# Mutational analysis of a minibinder against a universal stress protein

The starting design was a 77-residue minibinder modelled against a universal stress protein from Pseudomonadota. Its third strand paired with a strand near the target's C-terminus, and its first helix lay across an adjoining, largely hydrophobic surface. All structures and binding outcomes described here were computed, not measured.

Target sequence: MADKKPDSPSHEPPRGPILVPVDFSAHSEAALLLASDFADGLGCKLAVLHVVHDPQNMPGYYARMAGKKTLTRMADIAGEMLDEFMAKVQKRHPERHALHKAEVLLVKGIPVTRILQVVEKEKASMVVMGSKGATGLRHLLLGSVAEQVLGLAKLPVTIVKEQPKY

Starting binder sequence: MRVFRLTVIYHDADGKLVETEMRVPPGGLARSVYEAQQEGARRVRAEVRKARRRGRSAREIRRVRPVVVEVEPERER

Computed backbone of the complex, before any changes:
């Protein structure tokens, strides 16, 4: 029987999880599926992250109070969406072990900032993100989360340019 | 059958974007991504050394960016 694990040299095994930010889009689903293949093939864990966006530009104490309640409600909704997204993907792919064992994280804030913070906290070995752009970095959407993470990250970033057919 | 194109992307010592396609054998995508990350890391380290030999500032050396690996499926035949 052929070895089903990738042959990882003792000097360079991946140790931390592969982090996959998702926004429930087809391109983030494609990234998640390939990242689960990477995690299975490399023998490391998968961490799936969704960042709930903060409210913007609210004045004073009133704005802070209103934003806090709005963000809590959005986090509940986002949590349900994330659960449904994961359940759907997991159901379609029962063979992807890392996908079914993935740590699922929901945090509030600015996506670029929180992605980088979670990278440090989880000691991620790689970030895998989806992209809608054409081949090459110059075709990424200007100012996109992926582009900003690429500019600031100090760890490997893999960009997936695949969208699943639905 | 799905076939993948794998591209290693980094900035060289002059700040220019370099894109290099890597071979992906059938069924070997996960291993190929790992190898591409390692190859890219080697290339970035070499570019950092080159930038230092050329007297680039610490700020300029930090612009030699970490490895990016793009994974793109090719059309099925």
């Amino acid at each position: 029987m052929a070895d089903k694990k990738p042959d990882s040299p003792s000097h360079e095994p991946p140790r931390g999880p592969i982090l996959v930010p998702v926004d429930f889009s087809a391109h983030s689903e494609a990234a998640l599926l390939l990242a689960s293949d990477f995690a299975d093939g490399l023998g490391c864990k998968l961490a799936v992250l969704h960042v709930v966006h903060d409210p913007q530009n609210m004045p004073g104490y009133y704005a802070r109070m209103a934003g806090k309640k709005t963000l809590t409600r959005m986090a509940d909704i986002a949590g349900e969406m994330l659960d449904e997204f994961m359940a759907k993907v997991q159901k379609r792919h029962p063979e992807r072990h890392a996908l079914h064992k993935a740590e699922v994280l929901l945090v509030k804030g600015i996506p670029v900032t929180r992605i980088l913070q979670v990278v440090e906290k989880e000691k991620a070995s790689m970030v895998v993100m989806g992209s809608k752009g054409a081949t090459g970095l110059r075709h990424l959407l200007l100012g996109s989360v992926a582009e900003q993470v690429l500019g600031l990250a100090k760890l490997p970033v893999t960009i997936v340019k695949e969208q699943p057919k639905y | 059958m799905r076939v993948f194109r794998l591209t290693v992307i980094y900035h060289d010592a002059d700040g220019k974007l370099v894109e290099t396609e890597m071979r992906v054998p059938p069924g070997g995508l996960a291993r190929s991504v790992y190898e591409a990350q390692q190859e890219g890391a080697r290339r970035v380290r070499a570019e950092v050394r080159k930038a230092r030999r050329r007297g680039r500032s610490a700020r300029e050396i930090r612009r030699v960016r970490p490895v990016v690996v793009e994974v793109e499926p090719e059309r099925e035949r």

Binder V69 and V71 formed backbone hydrogen bonds with target V157, I159 and K161, while binder V68 rested against target L150. On the binder helix, L29, V33 and Y34 met target L34, F38 and L42, respectively, and binder Q37 hydrogen-bonded to target T158. Each step mutated the running best and was compared with it.

1. V68->E decreased predicted affinity and was not kept. The valine, in the binder's third strand, had contacted target L150, whereas the variant could not be placed reliably on the target. A carboxylate is costly to remove from water, which probably made it a poor match for this nonpolar site.

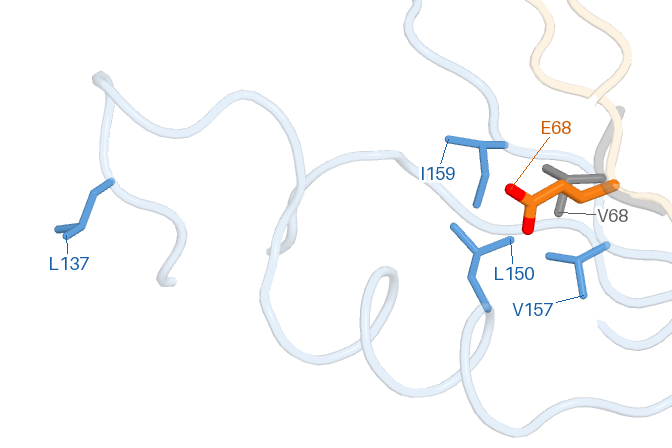
Binder V68->E near target L137, L150, V157 and I159, with the old side chain in gray, the new one in orange and target residues in blue. Each close-up shows one of several predicted models, with close polar atoms joined by dashes; some don't hold up in repeat predictions, and the text doesn't count them.

2. Q37->A left predicted binding about the same, and the starting design remained the running best. The glutamine on the binder helix had touched target M126 and hydrogen-bonded to T158; alanine touched target P156 instead. Other contacts rearranged, with binder V33 reaching target M126 and binder V69 reaching target T158, which may have compensated.

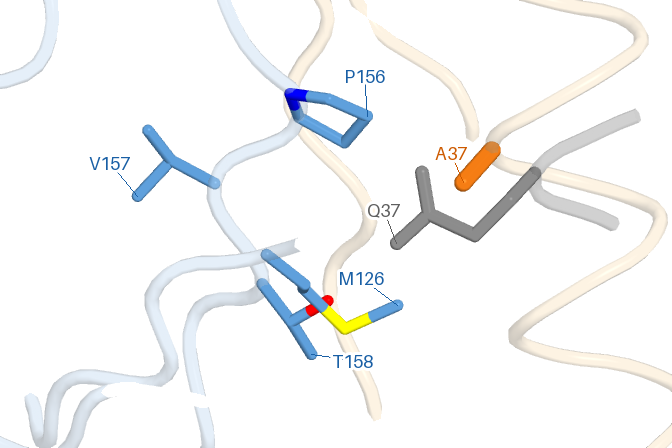
Binder Q37->A beside target M126, P156, V157 and T158.

3. E74->I gave a predicted gain and was carried forward. Neither side chain at this third-strand position made a persistent contact with the target, and binder Q37 lost its contact with target M126. The contacts did not explain the gain, although isoleucine's preference for strand conformations may have contributed.

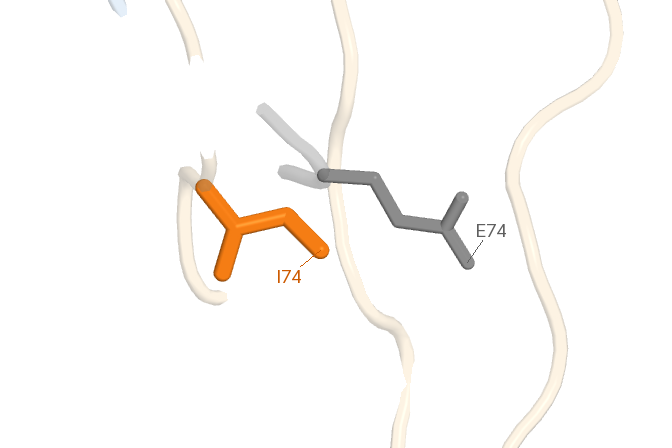
Binder E74->I, with no target residue near enough to be drawn.

4. V68->E, made in the new running best, caused a large predicted loss and was discarded. Here the valine had lain against both L150 and I159 of the target, and the glutamate variant again lacked a dependable binding arrangement. The result was consistent with a hydrophobic site that tolerated charge poorly.

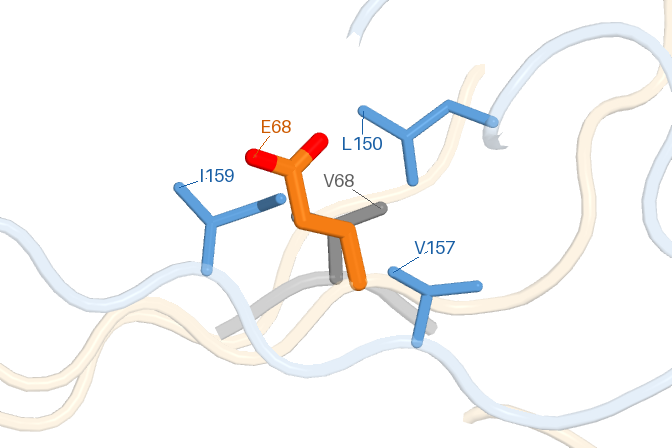
Binder V68->E next to target L150, V157 and I159.

5. With L29->Y, predicted binding was weaker, so leucine was retained. This binder helix residue had contacted target L34. The larger, more rigid tyrosine may have fitted poorly there, but the variant's placement was too uncertain to establish a cause.

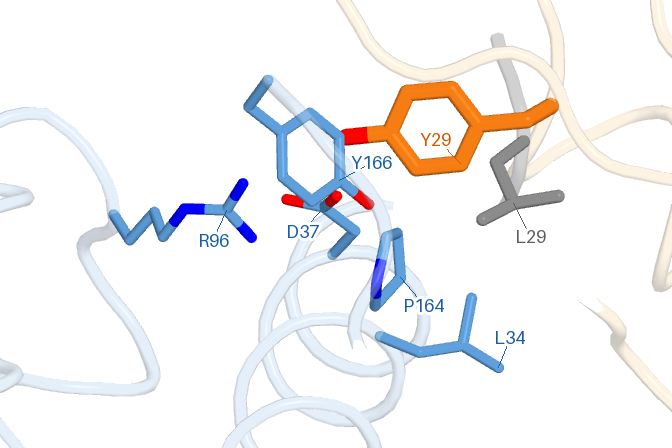
Binder L29->Y, superimposed on the earlier design's pose, with target L34, D37, R96, P164 and Y166.

6. F4->W/Q37->E was computed to be unfavorable, and neither mutation was kept. Binder F4, in the first strand, had made no consistent target contact. Binder Q37 had touched target P156 and hydrogen-bonded to T158 and the V157 backbone. No reliable complex emerged for the variant. Glutamate lacks glutamine's side-chain hydrogen-bond donor and tryptophan adds bulk, so either mutation could have been responsible.

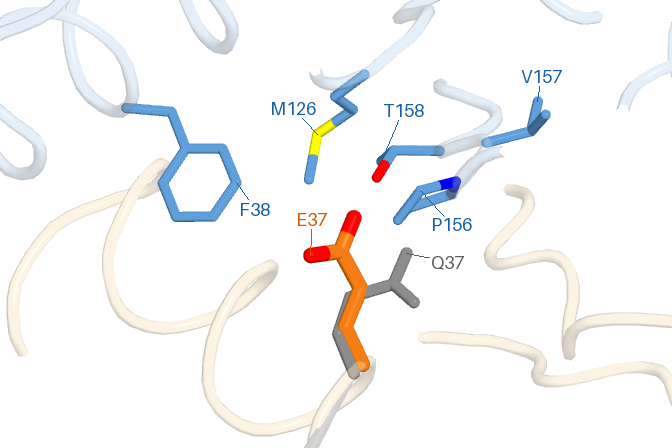
Binder Q37->E, overlaid on the earlier design's pose, with target F38, M126, P156, V157 and T158.

7. P66->L lowered predicted affinity and was dropped. The proline sat in the binder loop leading into the third strand and contacted target L155. With leucine, the binder's position was uncertain. Proline restricts the backbone, and that restraint may have helped align the strand for pairing.

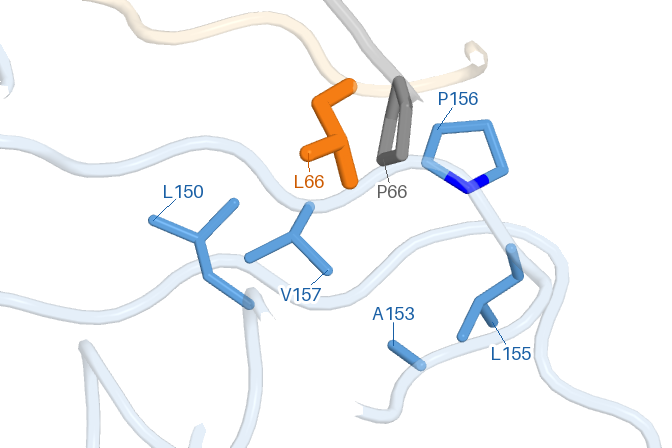
Binder P66->L near target L150, A153, L155, P156 and V157.

8. E70->I increased predicted affinity and joined the running best. The glutamate, in the third strand, had formed a salt bridge with target K161. Isoleucine still lay against that lysine and also reached target L140, suggesting that nonpolar contact was worth more here than the charge pair. The binder also shifted: its L29 moved from target L34 to F38, and its A30 met target G41. The gain may therefore have extended beyond the mutated site.

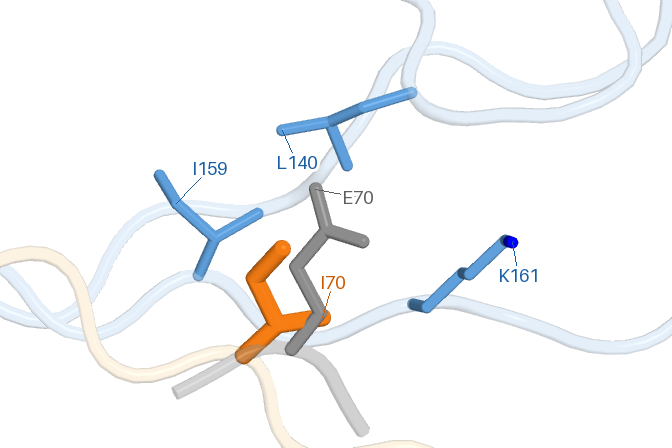
Binder E70->I with target L140, I159 and K161.

9. Predicted binding was stronger with E35->A/A41->M, and both helix mutations were carried forward. Binder position 35 had no lasting target contact before or after. At position 41, methionine reached target P156, which alanine had not engaged, and binder V71 gained a contact with target V160. A flexible nonpolar side chain plausibly suited the proline ring, but the contributions of the two mutations were not separated.

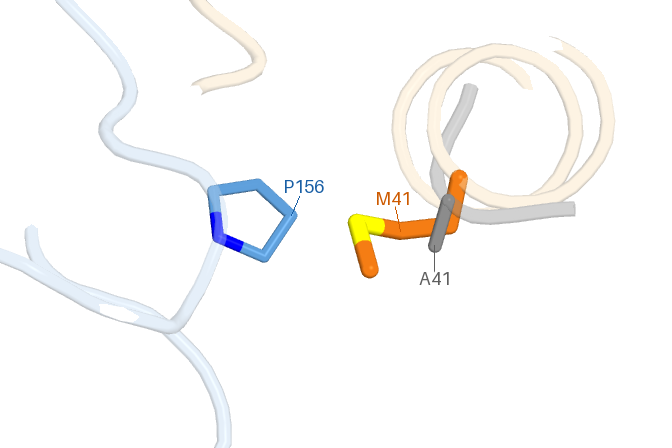
Binder A41->M beside target P156.

10. R75->V produced a predicted loss, leaving the running best unchanged. The arginine, in the binder's terminal loop, had shown no stable target contact at this stage, and valine only grazed target Q163. Binder V71 lost its contact with target V160, although a potentially repulsive approach between binder R2 and target R96 also disappeared. These mixed changes offered no clear explanation.

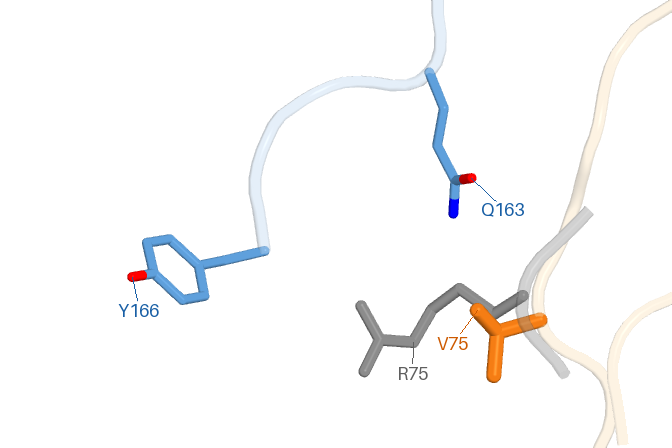
Binder R75->V near target Q163 and Y166.

11. Y34->W was computed to be favorable and was kept. In the running best, this helix tyrosine had contacted only target L42. Tryptophan preserved that contact, extended over target P13, P14, S125 and M126, and hydrogen-bonded to the backbone of target E12. The indole probably suited the site because it combined a broad nonpolar face with a hydrogen-bond donor.

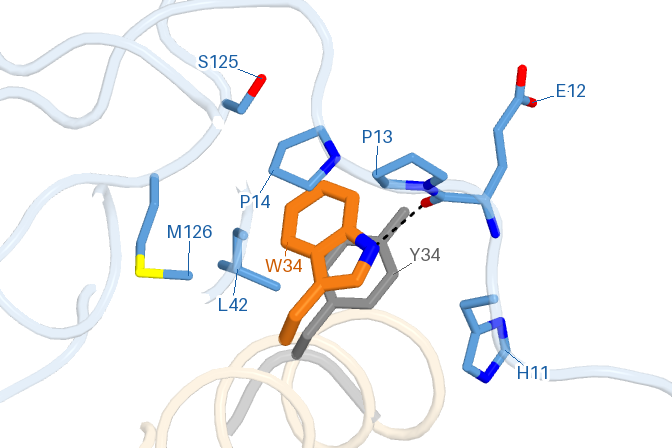
Binder Y34->W among target H11, E12, P13, P14, L42, S125 and M126.

12. R65->M made no appreciable difference to predicted affinity and was not adopted. The binder loop arginine had hydrogen-bonded to the backbone of target G151, whereas methionine found no regular partner. Binder L29 and V71 gained contacts with target L34, while binder V69 and P73 lost theirs with target T158 and Q163. The hydrogen bond appeared dispensable, or its loss was offset.

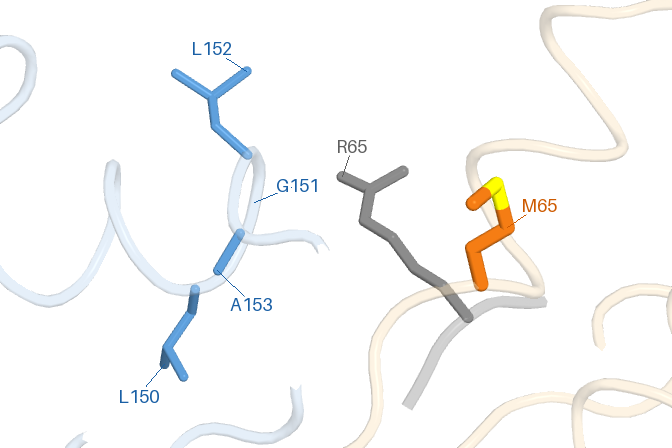
Binder R65->M alongside target L150, G151, L152 and A153.

13. V68->E weakened predicted binding in this background too, and valine stayed. This time the glutamate was modelled against target L150, as the valine had been, while binder Q37 exchanged its hydrogen bond to the target S125 backbone for one to T158. Preserving the L150 contact was apparently insufficient when it put a charge against a hydrophobic surface.

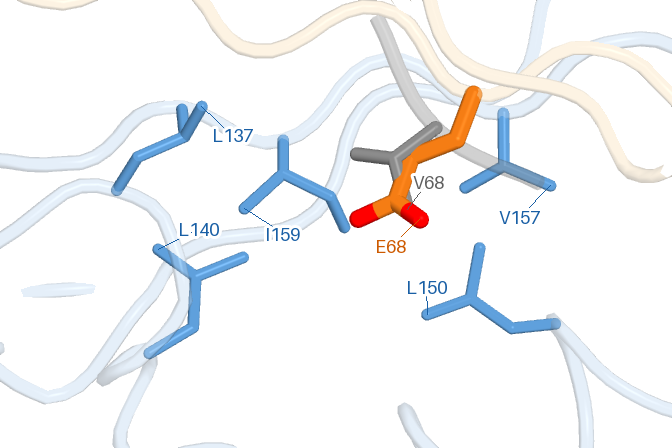
Binder V68->E with target L137, L140, L150, V157 and I159.

14. W34->H sharply decreased predicted affinity and was rejected. Of the tryptophan's target contacts, histidine retained only L42, losing P13, P14, S125, M126 and the E12 backbone hydrogen bond. The binder also moved on the target. The smaller, more polar ring probably could not span the site, in keeping with tryptophan's earlier advantage over tyrosine.

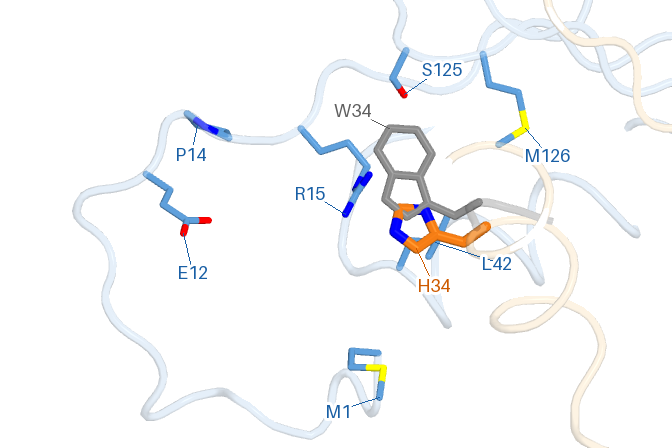
Binder W34->H among target M1, E12, P14, R15, L42, S125 and M126.

15. E72->Y was computed to be strongly unfavorable, and glutamate was retained. This third-strand residue had lain along target K161 and formed a salt bridge with it. The tyrosine variant had no well-defined placement. Loss of the charge pair was a likely cause, although the bulk of the ring may also have interfered.

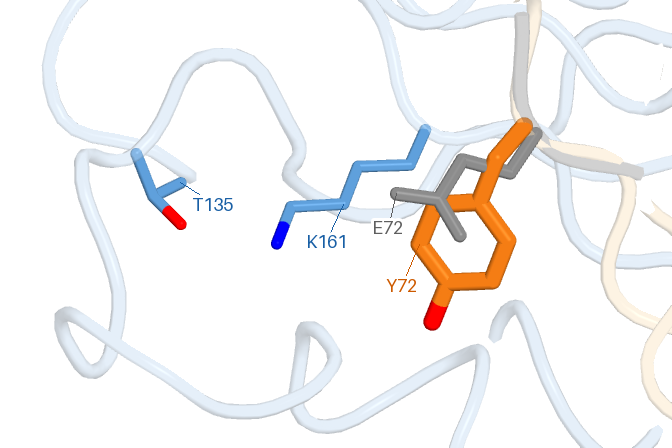
Binder E72->Y beside target T135 and K161.

The best design overall came from step 11 and carried Y34->W/E35->A/A41->M/E70->I/E74->I. Its predicted binding was much stronger than that of the starting design, and its interface was modelled with confidence.

Final binder sequence: MRVFRLTVIYHDADGKLVETEMRVPPGGLARSVWAAQQEGMRRVRAEVRKARRRGRSAREIRRVRPVVVIVEPIRER

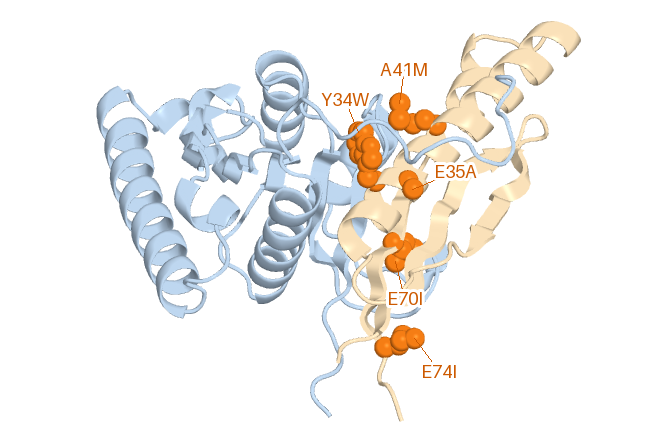
The final complex, with the target in pale blue, the binder in pale orange and side chains that differ from the start as orange spheres.

The predictions favored a binder that paired its backbone, through V69 and V71, with the target's V157 to K161 strand and covered the neighboring hydrophobic surface with a helix. Along the binder strand, they favored nonpolar side chains at 68 and 70, facing target L150 and L140, and glutamate at 72 for target K161. On the helix, they favored tryptophan at 34, spanning target P13, P14, L42 and M126, with binder L29, A30 and V33 covering target F38. Binder M41 against target P156 was supported only together with A35, and binder I74 helped without an evident contact.

The clearest things to avoid in the binder were glutamate at 68, histidine at 34 and tyrosine at 72. The predictions also preferred leucine to tyrosine at 29, proline to leucine at 66 and arginine to valine at 75. Polar contacts varied in predicted value: those made by binder Q37, R65 and E70 could each be given up without a net loss, whereas the salt bridge from binder E72 appeared worth preserving.